A tyrosine, large and aromatic yet able to form hydrogen bonds, stands on a strand at the chosen site of a Uma2 family endonuclease from a Planctomycetota bacterium. Helices and loops around it supply both nonpolar and charged side chains. A 73-residue minibinder was varied against this site, each variant being built on the running best. Nothing here was measured: every structure and outcome is a prediction.

Target sequence: MVTQAWTAERFAEEKFDLPDAGRWHELEAGELVQLEPPDTLHGTAVLNFSRELGRYLQEYREGYACYELGLIVQRRPDTVRVPAISYFASGPAFAETDAIVTETRPALVVEVPSTPLRRRGLTDRIQTYLQWGVPYVLVLDPQTRGVQFHSHTRQVLRLSESDVFATEPDWLIPGLDRPLLPGFAIAVASIYAEPEWWNPGRRR

Starting binder: GLSKKLKKIVSKAAEYPSLIDDVYLFYGEVRISDPEDIRELIELLEKVLEKVDDPEQRERIQEIIDELKEELE

A model of the two together, with the target as the first chain:
């Protein structure tokens, strides 16, 4: 008798019954794996970036962002990667459909490598996304407090805390003939700033 | 209506403290404008507060509740 491999469908059905409600779980070639839990710096970076992206999307109104969505990057056996944020430039509004996994390629994946083990695997994860068909990958690195912007055809853009991450008009989304997040900008330092809601008595 | 995914995360947050940051992030990613959905989410979050003892986690949940209440009328 052969032990059955996990499918993405089984992962989606059983996720919230796993330890920690499936937080930090992925599939690796049909095997359920639990990643090292991130630290509080992971949450800070995701929160700050998501707030600025959300504010931008209220005005731009093209596409939508999903948090902790499972991306089915390989089938038979199934591999599911769960990046912090996925941005979809068109197509069905996954934020409105309660999707846990998808085969649809986002236009942008955002990764936050918050632990040594996650940092060691980062290069392979980026290549997996790009080879699967994600045109752009953004890395928010809490240790360096900088960002990296990856694509198939360009040198990695590396920015430090003193820089502004701003999308460029020639960062086209394949198949849509329009730029990624036109006019979006965020001060890199603000990604790692302590959220004001954590310290109510220190509000300004 | 209120997202089924968000409701599941909130319902589990009292048992899995690592989900409390997820509650705030998912709340920040969804556009909740319907007053009935806002009231439903407040009720769910208040139930989480009944079971969470950690002061920092309680403050995070309470901040969300306060923000939701400000958005009502």

Mutations always refer to the binder, and the residues it touches, including that tyrosine, Y67, belong to the target.

## Variant 1: F26Y/E29L

Both mutations lay in helix 2. The starting design could not be placed reliably, so F26 and E29 had no known partners. The variant came out ahead in the prediction and became the running best. Y26 only grazed Y67, while L29 settled among S50, L53, A65, C66, Y67 and I85. This largely nonpolar pocket plausibly suited leucine better than a carboxylate, although the pair could not apportion the credit.

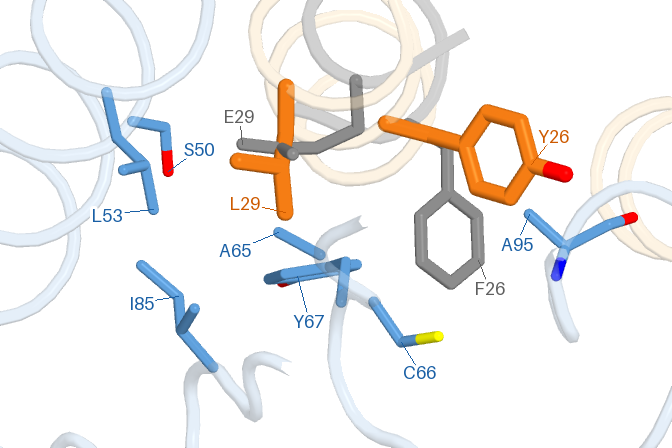
F26Y/E29L beside A65, C66, Y67 and I85, with old side chains gray, new ones orange and target residues blue. The close-ups each come from a single predicted structure, whose polar contacts are dashed; the discussion ignores those that don't recur across predictions.

## Variant 2: K5E

K5, in helix 1, made a backbone hydrogen bond to D98. Glutamate here was expected to hurt greatly and was dropped. The binder no longer had a dependable placement, perhaps because an acid had replaced a positive charge beside the acidic D98.

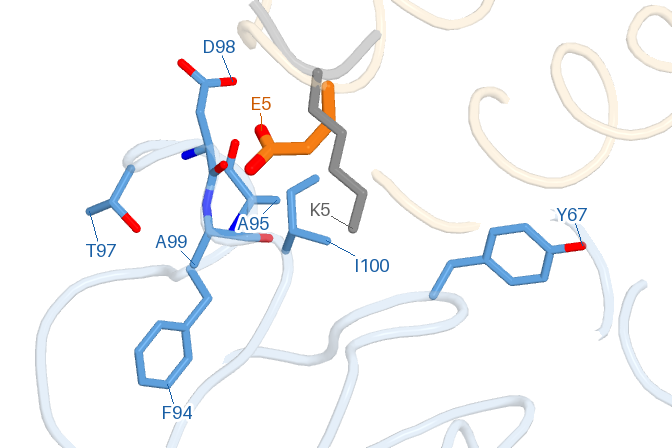
K5E, overlaid on the earlier pose, near Y67, D98 and I100.

## Variant 3: G28E/R31N

G28, in helix 2, brushed S50, R51 and G54, and the loop residue R31 rested against Q58. Predicted to bind far more tightly, this variant became the running best. E28 lay against L47 and formed a salt bridge with R51. N31 touched G54 and Q58 and hydrogen-bonded to the G54 backbone. The binder's Y24 also reached L47, and its L25 reached W198. Either mutation could have helped secure this target helix.

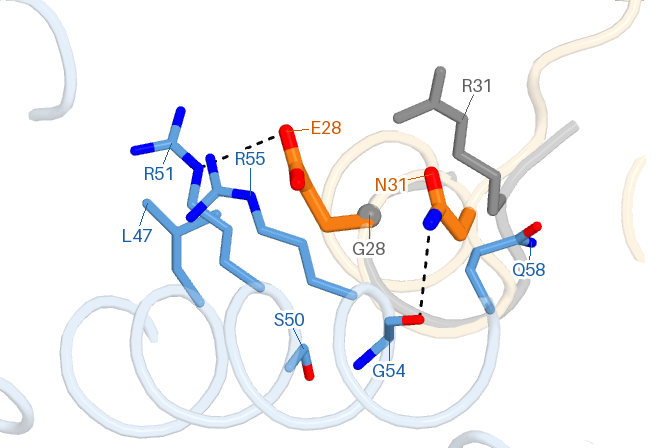
G28E/R31N facing L47, R51, G54 and Q58.

## Variant 4: K5I

By now K5 hydrogen-bonded to the Y67 backbone, kept its backbone bond to D98, and leaned on D98 and I100. Isoleucine made a much poorer predicted binder, which was discarded. Its position on the target was uncertain. A nonpolar side chain cannot donate a hydrogen bond, suggesting that lysine's long reach and charged tip mattered.

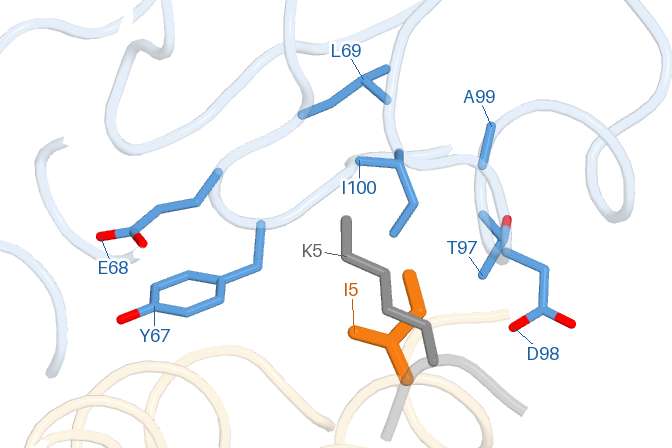
K5I, overlaid on the earlier pose, near Y67, D98 and I100.

## Variant 5: D21S

D21, early in helix 2, lay against W198. The serine variant fell far behind in the prediction and was not kept. S21 still met W198, but the binder's L25 lost W198, its E28 lost L47, and its R60 lost a hydrogen bond to the W197 backbone. Aspartate may have steadied the helix, though the local contact did not explain so large an effect.

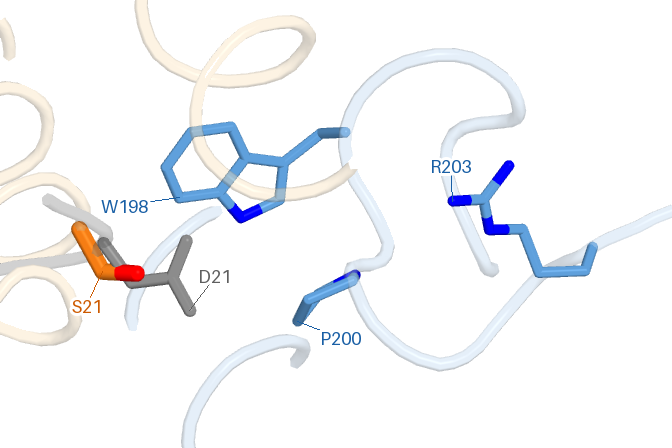
D21S beside W198, P200 and R203.

## Variant 6: L25I

L25, in helix 2, sat among V46, L47, Y67 and W198. Its isomer was superior by the score and was carried forward. I25 kept the same partners, while the binder's L29 regained contact with L53 and its K4 stopped leaning on D98. Branching nearer the backbone may have fitted this hydrophobic patch better.

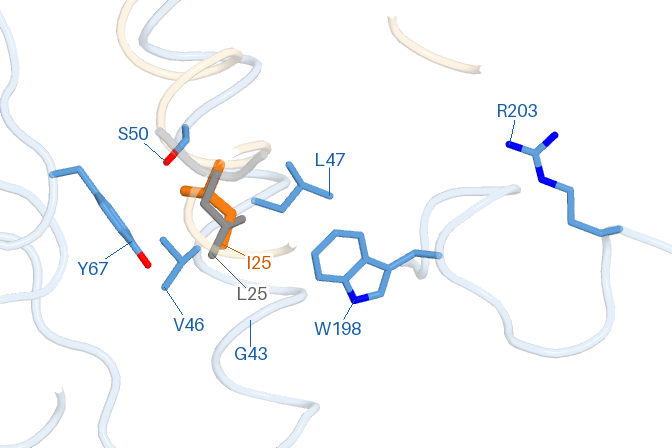
L25I among V46, L47, Y67 and W198.

## Variant 7: D22Y/I64M

D22, in helix 2, formed a salt bridge with R23 and both touched and hydrogen-bonded to Y67, despite the like charge of E68 nearby. I64, in helix 4, touched W197. The pair was expected to hurt and was set aside. Y22 lay against R23, Y67 and E68 without those polar bonds, M64 found no lasting partner, and the binder's Y16 lost its hydrogen bond to the D20 backbone. Any of these losses could have contributed.

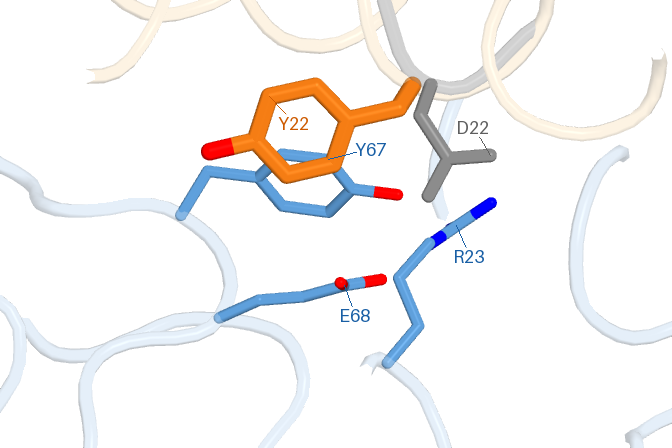
D22Y beside R23, Y67 and E68.

## Variant 8: K5S/L19W

K5 linked Y67, D98 and I100, while L19, in helix 2, rested on R23. This variant was predicted to bind much more weakly and was rejected. S5 retained only the backbone bond to D98. W19 spread across F16, A21 and R23, but the binder's hydrogen bonds to D20, R23 and T97, from Y16, S18 and Y26 respectively, disappeared. Losing lysine again was a likely cause, although tryptophan's bulk may have shared the blame.

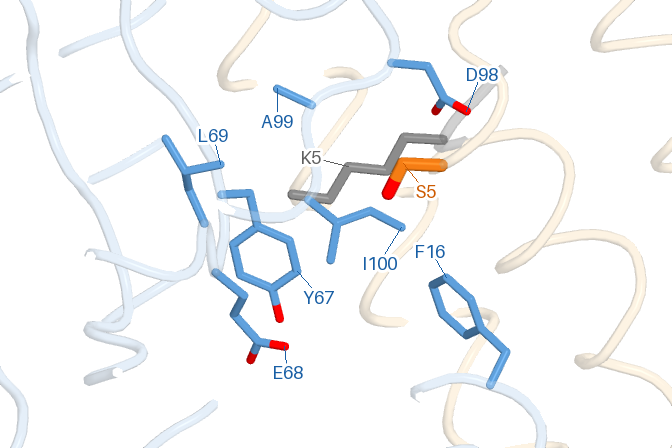
K5S near Y67, D98 and I100.

## Variant 9: L29E/N31L

L29 filled the pocket beside Y67, and N31 held G54 and Q58. The variant was far inferior by the score and went no further. No trustworthy binding arrangement emerged. It probably suffered from putting a charge in the pocket, losing asparagine's hydrogen bond, or both.

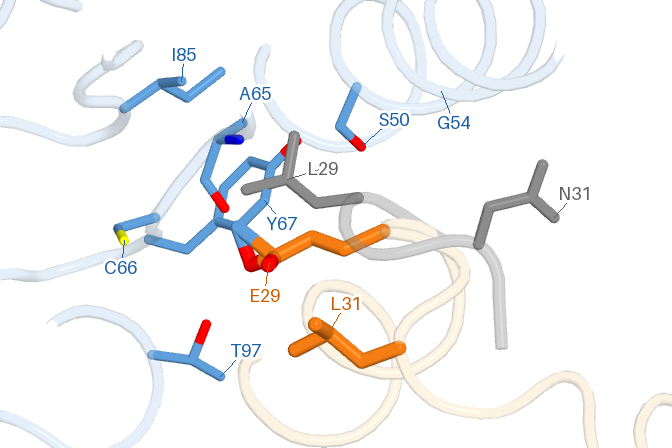
L29E/N31L near S50, G54, Y67 and I85.

## Variant 10: Y24F

Y24, in helix 2, spanned L47 and W197. Removing its hydroxyl gave a poorer predicted binder, so tyrosine stayed. F24 kept both partners, but the binder's Y26 lost its bond to the T97 backbone and its E67 left W197. No contact of the hydroxyl itself accounted for the result.

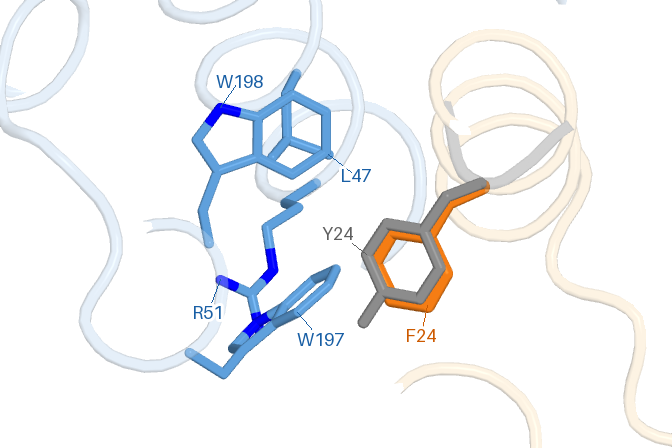
Y24F beside L47, W197 and W198.

## Variant 11: D21V/S33F

D21 touched W198, and the loop residue S33 skimmed Q58. The variant came out behind in the prediction and was dropped. V21 still met W198, F33 made no persistent contact, and the binder's I64 and E67 both left W197. As with D21S, losing aspartate may have disturbed the fit around the tryptophans, but F33 could also have contributed.

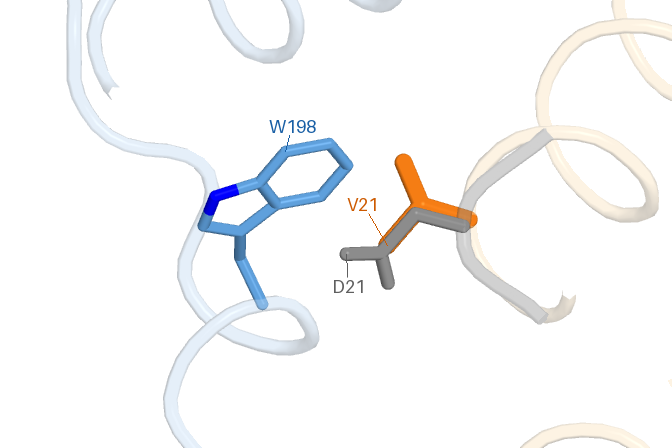
D21V beside W198.

## Variant 12: L29E/E67A

L29 occupied its pocket, while the binder's E67, in helix 4, lay on W197. Together the mutations were expected to hurt severely, and neither was retained. E29 reached only C66 and Y67, and A67 scarcely met W197. The binder's Y26 also lost its bond to T97. The poorly filled pocket seemed the likelier cause, though not yet an isolated one.

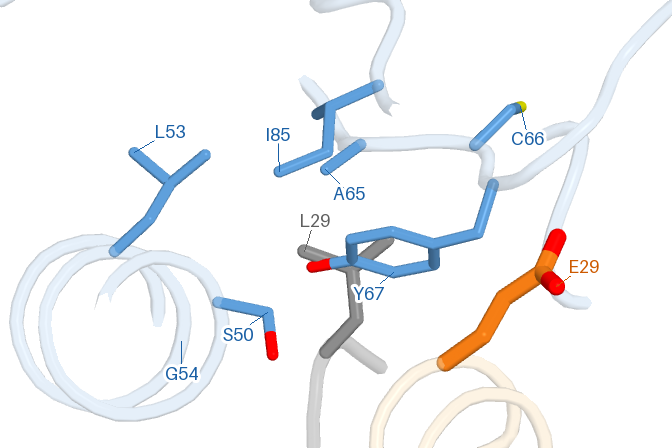
L29E near A65, C66, Y67 and I85.

## Variant 13: E63A

E63, in helix 4, had only glancing contact with W197 and R203. Alanine left the prediction essentially level, and the running best stood. A63 still grazed W197, while the binder's K4 gained contact with D98 and its E67 lost W197. The position appeared peripheral.

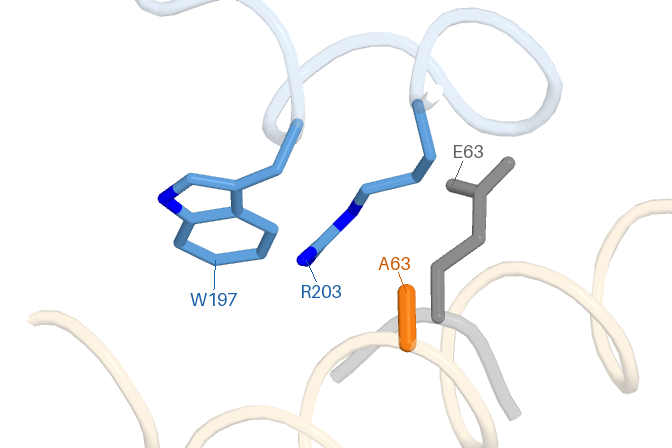
E63A near W197 and R203.

## Variant 14: E28G/L29E

E28 touched L47 and paired with R51, next to L29 in its pocket. Reverting both to their starting residues produced a far poorer predicted binder, which was abandoned. It could not be positioned with confidence, presumably because the salt bridge and the nonpolar anchor were removed together.

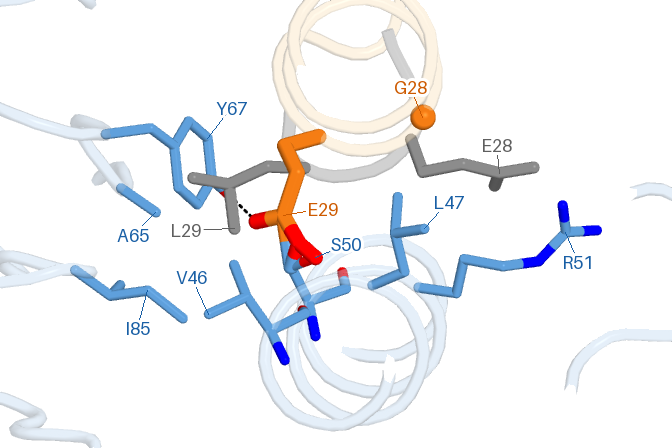
E28G/L29E near L47, R51, Y67 and I85.

## Variant 15: R60M

R60, in helix 4, lay across W197 and W198. Methionine was inferior by the score and was not adopted. M60 held no target residue consistently, and the binder's N31 and E67 slipped from G54 and W197, respectively. Arginine's flat, charged tip may suit aromatic rings in a way methionine could not match.

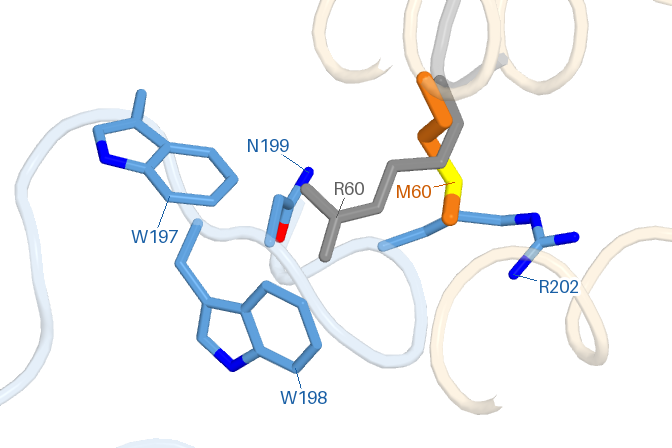
R60M beside W197 and W198.

## Variant 16: L29E

L29, touching S50, L53, A65, C66, Y67 and I85, was here mutated alone. The variant was predicted to bind far more weakly and was rejected. E29 hydrogen-bonded to the Y67 backbone but touched only C66 and Y67, and the binder's Y26 lost its bond to T97. One new hydrogen bond apparently could not offset lost packing and a partly buried charge. This mutation alone was enough for a large decline like those of variants 9, 12 and 14.

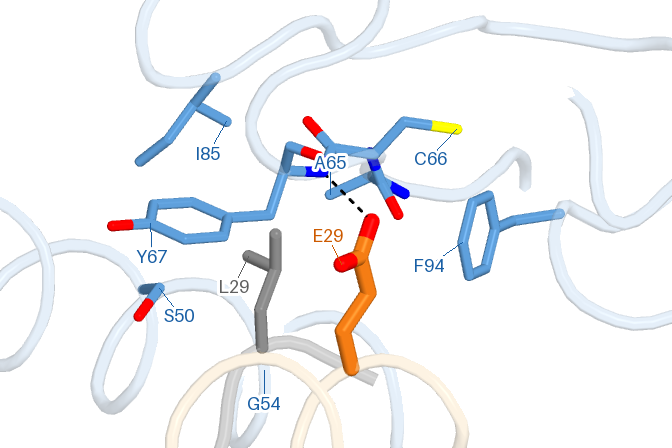
L29E near S50, A65, C66, Y67 and I85.

## What the predictions favor

The best design overall was variant 6, carrying L25I/F26Y/G28E/E29L/R31N. It came out far ahead of the start in the prediction, with a confidently modelled interface.

Final binder: GLSKKLKKIVSKAAEYPSLIDDVYIYYELVNISDPEDIRELIELLEKVLEKVDDPEQRERIQEIIDELKEELE

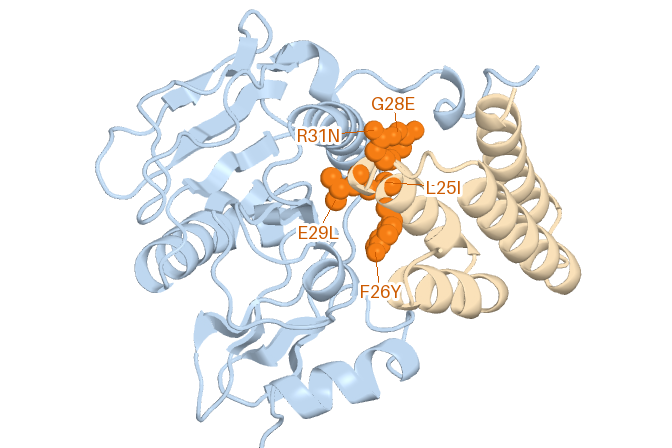
The final complex, with the target pale blue, the binder pale orange and side chains that differ from the start as orange spheres.

The predictions favored a nonpolar centre on binder helix 2: leucine at 29 in the pocket beside the target's Y67, and isoleucine over leucine at 25. Around it they favored lysine at 5, reaching the Y67 backbone near D98, and aspartate at 21, tyrosine at 24 and arginine at 60 against W197 and W198. E28 and N31, facing R51 and G54, were supported as a pair. Binder residues D22, Y26 and I64 also made contacts, but were never tested singly.

The changes to avoid were glutamate at 29, replacement of K5 or D21, removal of the Y24 hydroxyl, and methionine at 60. Added aromatic bulk at 19, 22 or 33 appeared only in poorer predicted binders, always alongside another mutation, whereas position 63 tolerated alanine.